Researcher: The target is a DNA-binding protein from Gammaproteobacteria: MSKDKWNLDLCGIALFAEMCGVTYDEAAQWAEDGTVPSIQMGCFRMINLARFRDDMDRGKTIFRAGGYGDD

The starting antibody Fv, numbered sequentially along each chain, is: VH: EVKLVESGGGLVKPGGSLKLSCTASGISISWIGMSWVRQIPEKRLEWVASIDPPGKTYYPDSVKGRFTISRDNVRNILYLQMSSLRSEDTALYYCARIGAFDYWGQGTLVTVSS VL: DIVMTQAAFSNPVTLGTSASISCRSTKSLLVSEGITVLYWYLQKPGQSPQLLIYQASNRASGVPDRFSSSGSGTDFTLRISRVEAEDVGVYYCAQSLERPYTFGGGTKLEIK

This is the structural model for those sequences.
Amino acid sequence: MSKDKWNLDLCGIALFAEMCGVTYDEAAQWAEDGTVPSIQMGCFRMINLARFRDDMDRGKTIFRAGGYGDD
Amino acid sequence: EVKLVESGGGLVKPGGSLKLSCTASGISISWIGMSWVRQIPEKRLEWVASIDPPGKTYYPDSVKGRFTISRDNVRNILYLQMSSLRSEDTALYYCARIGAFDYWGQGTLVTVSS
Amino acid sequence: DIVMTQAAFSNPVTLGTSASISCRSTKSLLVSEGITVLYWYLQKPGQSPQLLIYQASNRASGVPDRFSSSGSGTDFTLRISRVEAEDVGVYYCAQSLERPYTFGGGTKLEIK
């Protein structure tokens, strides 16, 4: 049985930080500066986890500020 | 199911080096943060290294410059290269995914003794 | 560094009664979105640590509902209702607010 959180298409900053093993502030900065794919949903910014996984599965290994825009 | 199995521990003299391995199965370690955590028996747990999905590495001051975490994403193996070992590095070393969805290996013992 | 402080022993408890384990941090563990990055682990005798509670209030998968956590800011309490023999071990709190990530010294739960 796969873990439910690994199959999510979107997740909040706090859960993403948990998955990556980084601090909340780091994950938040990655979302804000476009280091990882995210989407604004009203007042909240959510990580586009499906896109993050898909890009890594296609061979992306370098993540830099400005690499992603709002989708 | 997820399993983490550490190996490579042993007895080493002060100033020596040792490389620990952690073989993961049931999960790809390339997509998640992975850590090494050590424990002196019945004492405090101490975080000693992490690597994040992009590959950036993190260390506390107590081991920075002496320990290097790395991984082989193809073989799904996490490593800890330890150098300039000291007696206070003697501990059981766990390969772990800590925080939510935690996984821990059984640990591999490193003894640093003259 | 954030210091996580626990008493080394809880008061011994009778099976079937409640226990509380306290943890104090030297800095507030609250982040944006109202989330507190506090964790509780149990290490049973001879085993690796295992997560009980993440982000102060969420039970990890498979953890019975008799485990709960409360508190905010710098003071936290793990409560275990209807203590069972399998709950024996050392309970650690931990934080992931900032590096180095730190654990408390552990509180041993004893059955009388």

Modeller: All structures and binding effects here are computed, not measured, and may be mistaken.

Researcher: Is the heavy-chain Pro54Leu variant worth synthesizing if my goal is tighter binding?

Modeller: Likely yes; it is predicted to bind better. In CDR-H2, proline reaches only target Phe63, while leucine also meets Trp30 and Phe52. The longer hydrophobic side chain probably fills this aromatic patch more fully. This variant becomes the template.

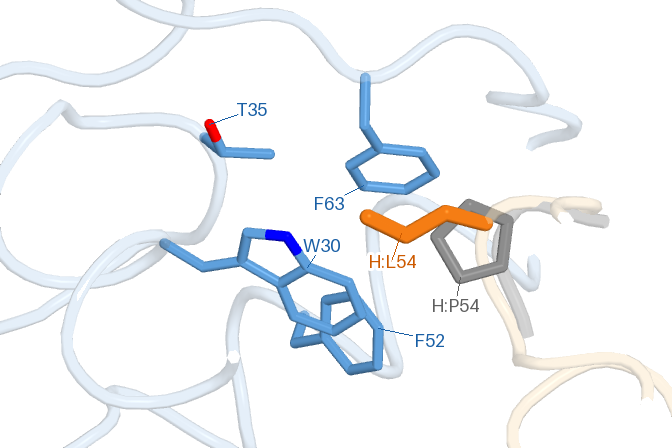
Heavy-chain Pro54Leu, with the old side chain gray, the new one orange, and target Trp30, Thr35, Phe52 and Phe63 blue. In every panel, a dashed line is a polar contact in that particular model; the discussion ignores those that don't recur across predictions.

Researcher: If we make heavy-chain Asp52Ser, do we lose affinity?

Modeller: No, predicted affinity is kept. The CDR-H2 aspartate rests against target Val22 and Trp30, which serine only grazes. A charged group may gain little from such nonpolar neighbours anyway. The template stays unchanged.

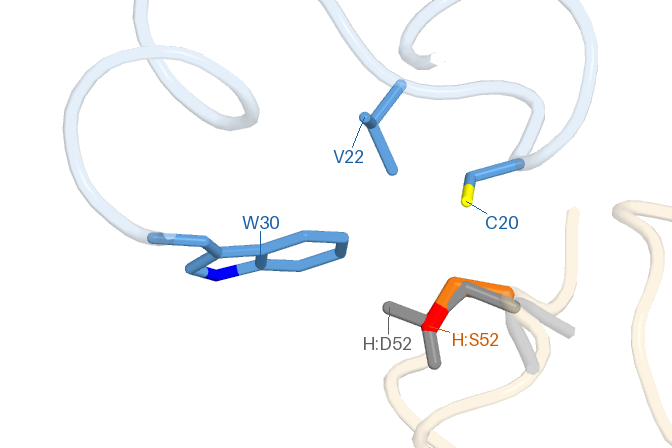
Heavy-chain Asp52Ser beside target Cys20, Val22 and Trp30.

Researcher: I'm deciding whether to order light-chain Ser32Ala. Does it bind better or worse than the template?

Modeller: Neither, it is predicted to be about the same. Both residues lie against target Tyr24 from CDR-L1, so the hydroxyl seems dispensable. The template keeps serine.

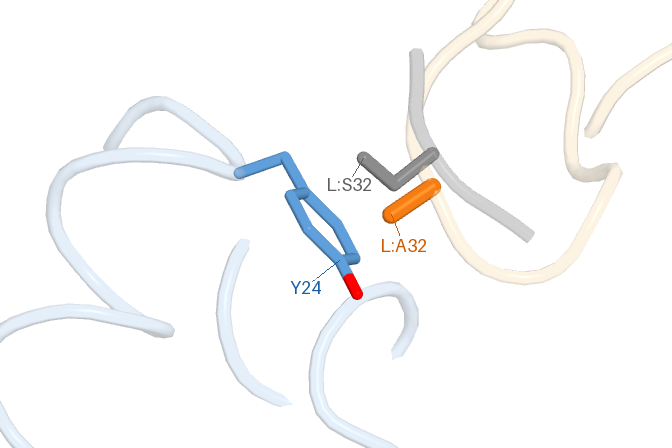
Light-chain Ser32Ala beside target Tyr24.

Researcher: Is heavy-chain Ile27Asn/Leu54Ile with light-chain Gln55Tyr worth synthesizing?

Modeller: Probably not; modelled binding looks unchanged. Heavy-chain Asn27 hydrogen-bonds to target Asp4 and touches Trp6, where isoleucine has no stable contact, and heavy-chain Ile54 covers the same aromatic patch as leucine. Light-chain Tyr55 trades glutamine's hydrogen bond to target Glu18 for one to the Ala14 backbone. Gains and losses may cancel, and none of these mutations is kept.

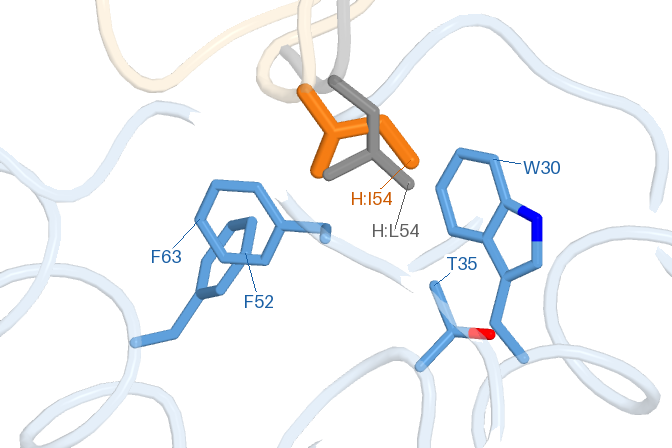
Heavy-chain Leu54Ile among target Trp30, Thr35, Phe52 and Phe63.

Researcher: Does heavy-chain Phe101Pro cost us affinity?

Modeller: No, computed affinity holds. The CDR-H3 phenylalanine contacts target Lys5, Trp6 and Leu15, whereas proline retains only Trp6. The contacts don't explain why that loss is tolerated. Phenylalanine stays in the template.

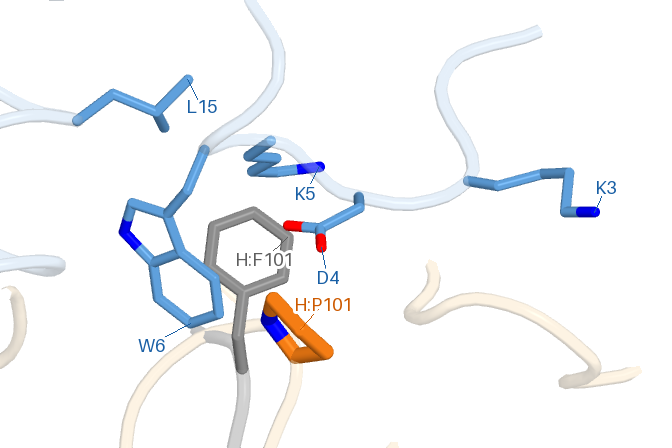
Heavy-chain Phe101Pro near target Lys5, Trp6 and Leu15.

Researcher: Does heavy-chain Ile98Gly bind better or worse than the template?

Modeller: Better; predicted binding improves. Neither residue makes much contact from this CDR-H3 position, but the surroundings adjust. Heavy-chain Gly99 gains a backbone-to-backbone hydrogen bond with target Glu18, as heavy-chain Ala100 loses its bond to that residue. Light-chain Glu33 also gains bonds to the backbone of target Ile13 and Ala14. Removing the bulky side chain may let the loops settle more favorably. This is the new template.

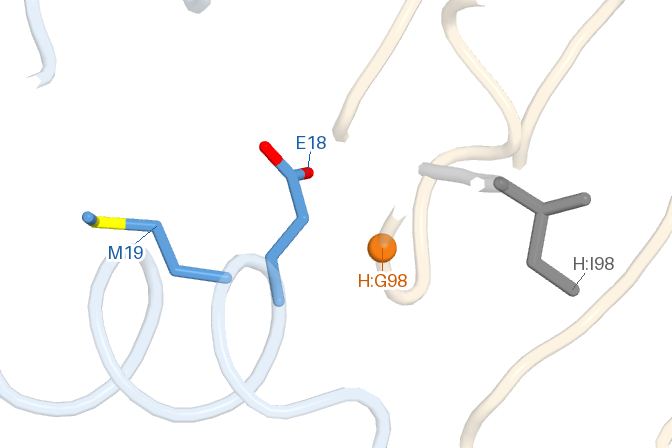
Heavy-chain Ile98Gly near target Glu18 and Met19, with the old binder superimposed on the new pose.

Researcher: For tighter binding, is heavy-chain Trp31Lys/Ile32Thr/Asp52Ser worth making?

Modeller: Yes, it is expected to bind better. In CDR-H1, Lys31 gives up tryptophan's contacts with target Trp6, Met19 and Arg53, keeps Met56, and forms a salt bridge with Asp57. Heavy-chain Thr32 preserves isoleucine's contact with target Trp6 and adds hydrogen bonds to it and to the Met19 backbone. Heavy-chain Ser52 again loosens contact with target Val22 and Trp30, while heavy-chain Tyr58 gains a hydrogen bond to target Glu26. Asp52Ser alone is neutral on an earlier template, so the new polar pairings plausibly help, but no single mutation can take the credit. All three join the template.

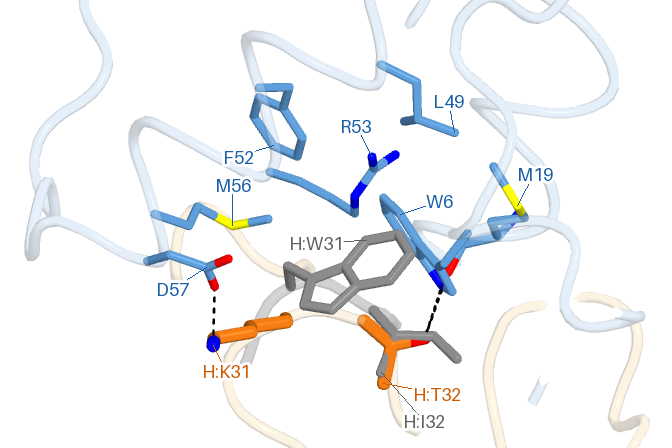
Heavy-chain Trp31Lys/Ile32Thr with target Trp6, Met19, Arg53, Met56 and Asp57.

Researcher: If we make heavy-chain Arg97Tyr, do we lose affinity?

Modeller: Yes, predicted affinity falls. The CDR-H3 arginine forms a salt bridge with target Asp4, while neutral tyrosine merely brushes Met1. Heavy-chain Thr32 also loses its hold on target Trp6, so the cost may extend beyond the missing charge pair. Arginine stays.

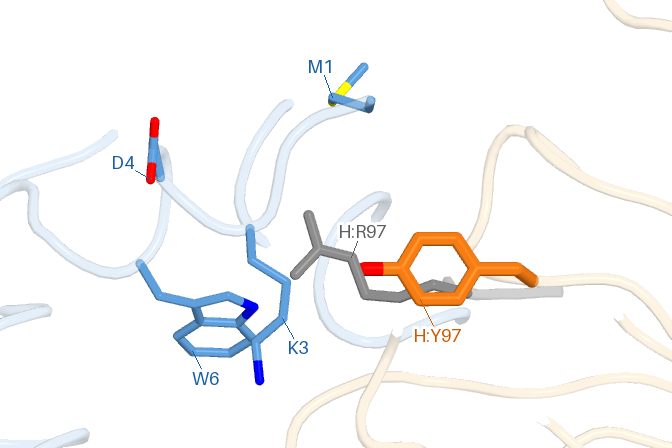
Heavy-chain Arg97Tyr near target Met1, Lys3, Asp4 and Trp6.

Researcher: I'm considering ordering heavy-chain Gly99Ser with light-chain Glu33Asp/Arg99Gln. Better or worse?

Modeller: Worse; modelled binding drops. Heavy-chain Ser99 keeps the backbone bond with target Glu18 and adds bonds to the Ala17 and Val22 backbones. However, the shorter light-chain Asp33, though still hydrogen-bonded, stops packing against target Gly12, Ile13 and Tyr24. Light-chain Gln99 forfeits arginine's salt bridge with target Glu26. These losses may outweigh the added bonds, though the effects can't be separated. The template is unchanged.

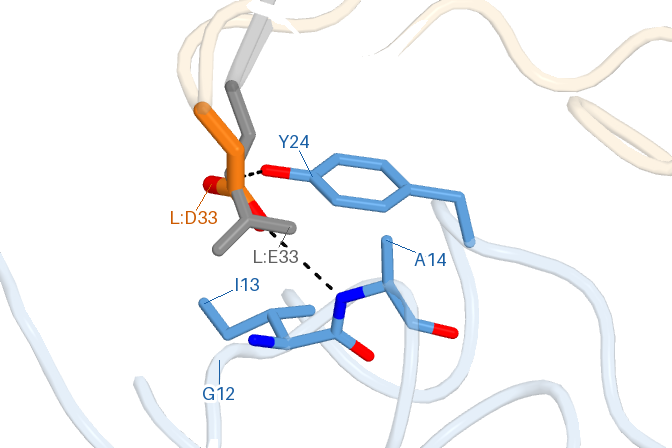
Light-chain Glu33Asp beside target Gly12, Ile13, Ala14 and Tyr24.

Researcher: Is heavy-chain Gly33Asn with light-chain Tyr54Met/Ser61Asn worth synthesizing?

Modeller: No, it is predicted to bind far worse. In CDR-H1, Asn33 presses against target Cys20 and Gly21, and glycine's backbone bond with Met19 disappears, as do the hydrogen bonds of heavy-chain Thr32. In the light-chain framework, Met54 loses tyrosine's hydrogen bond to target Lys5, while light-chain position 61 makes little contact either way. Crowding in CDR-H1 is a plausible cause, but this variant doesn't isolate it. Nothing carries forward.

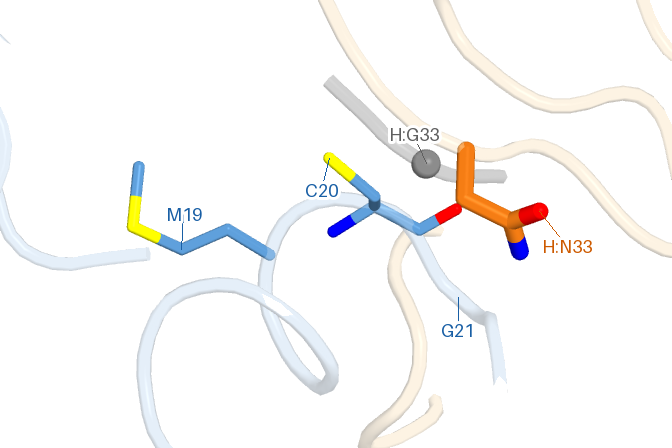
Heavy-chain Gly33Asn beside target Met19, Cys20 and Gly21.

Researcher: Would we lose affinity with heavy-chain Leu54Gln/Gly98Ala plus light-chain Leu97Tyr?

Modeller: Yes, computed affinity falls. Heavy-chain Gln54 still meets target Trp30 and Phe63 but loses Phe52, and its polar amide probably suits that patch less well. Heavy-chain Ala98, like glycine, hardly contacts the target, though it might restrict the loop. Light-chain position 97 only skims target Thr23 with either residue. The blame can't be assigned to one mutation, and the template stands.

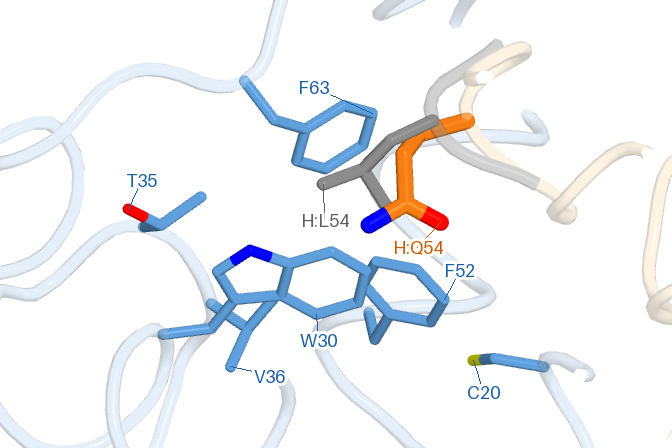
Heavy-chain Leu54Gln among target Cys20, Trp30, Phe52 and Phe63.

Researcher: Before I order heavy-chain Ser52Tyr, how does it compare with the template?

Modeller: Far worse; predicted binding drops sharply. Tyrosine lies against target Val22 and Glu26, making more contact than serine. Yet heavy-chain Lys31 loses target Met56, and heavy-chain Thr32 loses its bonds to target Trp6 and Met19. The large ring may wedge CDR-H1 out of place. Serine stays.

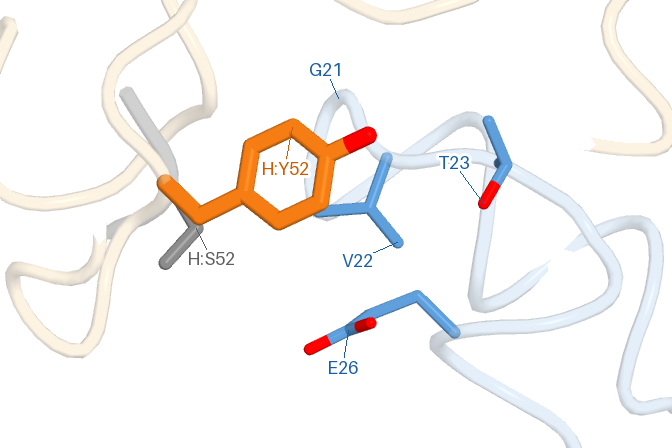
Heavy-chain Ser52Tyr near target Gly21, Val22, Thr23 and Glu26, with the old binder superimposed on the new pose.

Researcher: Is heavy-chain Ala100Asp worth making for tighter binding?

Modeller: Probably not; predicted binding is about the same. Both residues touch target Glu18 from CDR-H3. Aspartate gains a salt bridge with target Lys5, as does heavy-chain Asp102, but it sits close to the like charge of Glu18, and light-chain Tyr54 lets go of Lys5. These changes probably offset one another. The template keeps alanine.

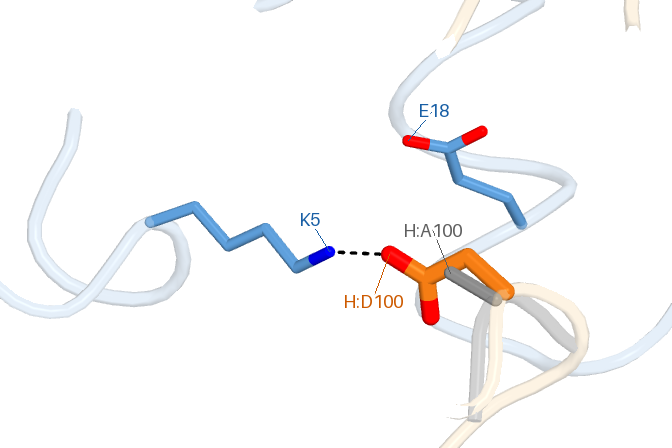
Heavy-chain Ala100Asp with target Lys5 and Glu18.

Researcher: If we make light-chain Tyr101Phe, does affinity suffer?

Modeller: No, it is expected to hold. Removing this CDR-L3 hydroxyl removes a hydrogen bond to the backbone of target Gly21, but the ring nestles against Gly21, Val22 and Thr23, which may compensate. Tyrosine remains in the template.

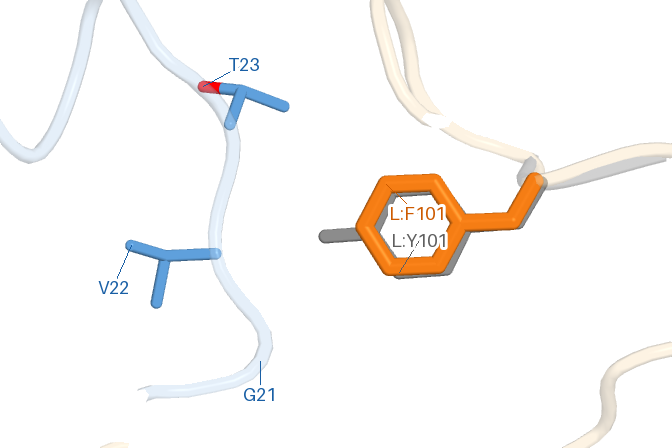
Light-chain Tyr101Phe beside target Gly21, Val22 and Thr23.

Researcher: Does heavy-chain Ser30Asn/Gly33Met/Tyr103Ile bind better or worse?

Modeller: Much worse, by prediction. The pose shifts, with heavy-chain Met33 bonding to the backbone of target Gly21 instead of Met19 and leaning on Val22, Thr23 and Glu26. CDR-H1 loses its salt bridge to target Asp57 and its hydrogen bond to Trp6. Heavy-chain positions 30 and 103 have little or no contact before or after, so methionine is the suspect, though not a proven one. None is adopted.

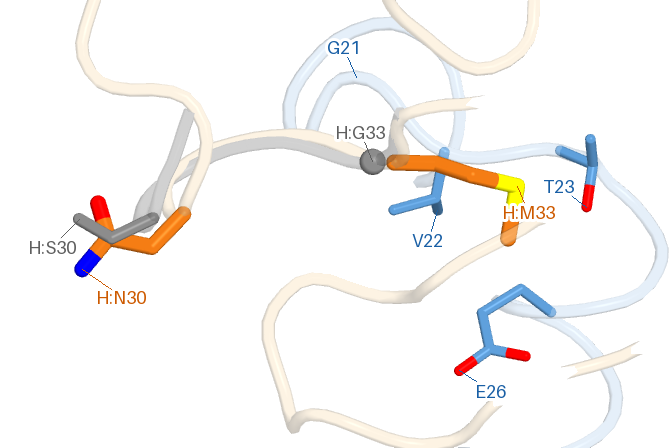
Heavy-chain Ser30Asn/Gly33Met with target Gly21, Val22, Thr23 and Glu26, with the old binder superimposed on the new pose.

Researcher: Is heavy-chain Gly33Arg worth synthesizing?

Modeller: No, it is predicted to bind far worse. Glycine bonds backbone to backbone with target Met19, but the arginine variant can't be placed reliably, so its contacts are unknown. As a lone mutation, it supports the inference that this position has little room for a side chain. Glycine stays.

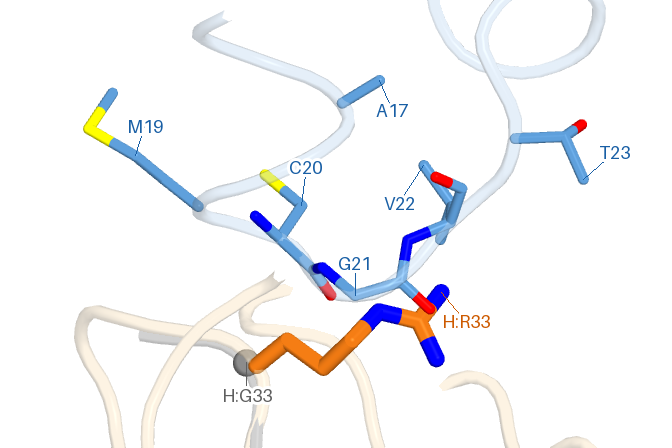
Heavy-chain Gly33Arg, superimposed on the template's pose, near target Met19, Cys20, Gly21 and Val22.

Researcher: Which design comes out best overall?

Modeller: The one carrying heavy-chain Trp31Lys/Ile32Thr/Asp52Ser/Pro54Leu/Ile98Gly, with the light chain unchanged. It is predicted to bind far better than the start, and its interface is modelled with confidence. Its sequence is: VH: EVKLVESGGGLVKPGGSLKLSCTASGISISKTGMSWVRQIPEKRLEWVASISPLGKTYYPDSVKGRFTISRDNVRNILYLQMSSLRSEDTALYYCARGGAFDYWGQGTLVTVSS VL: DIVMTQAAFSNPVTLGTSASISCRSTKSLLVSEGITVLYWYLQKPGQSPQLLIYQASNRASGVPDRFSSSGSGTDFTLRISRVEAEDVGVYYCAQSLERPYTFGGGTKLEIK

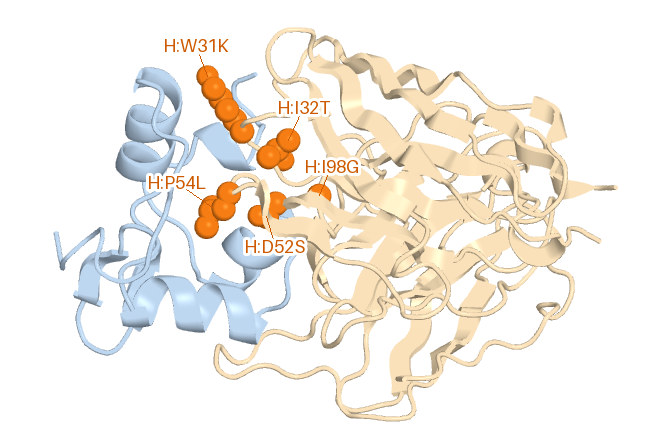
The final complex, with the target pale blue, the binder pale orange, and side chains that differ from the start as orange spheres.

Researcher: What does this target want from a binder?

Modeller: The predictions favor an aliphatic side chain, leucine or perhaps isoleucine, at heavy-chain 54, against target Trp30, Phe52 and Phe63. They favor positive partners for the target's acids: heavy-chain Arg97 for Asp4 and, on evidence from combined mutations, heavy-chain Lys31 for Asp57 and light-chain Arg99 for Glu26.

Around target Glu18 and Met19, they favor small residues that allow backbone hydrogen bonds, with threonine at heavy-chain 32 and glycine at 33, 98 and perhaps 99. In the preferred model, light-chain Glu33 reaches target Ile13, Ala14 and Tyr24, light-chain Tyr39 and Gln55 hold target Glu18, and light-chain Tyr54 holds target Lys5.

The predictions argue most strongly against bulk at heavy-chain 33 or 52. They also discourage removing the arginine salt bridges and, less certainly, placing a polar residue at heavy-chain 54. An added contact seems to be a poor trade whenever it dislodges CDR-H1.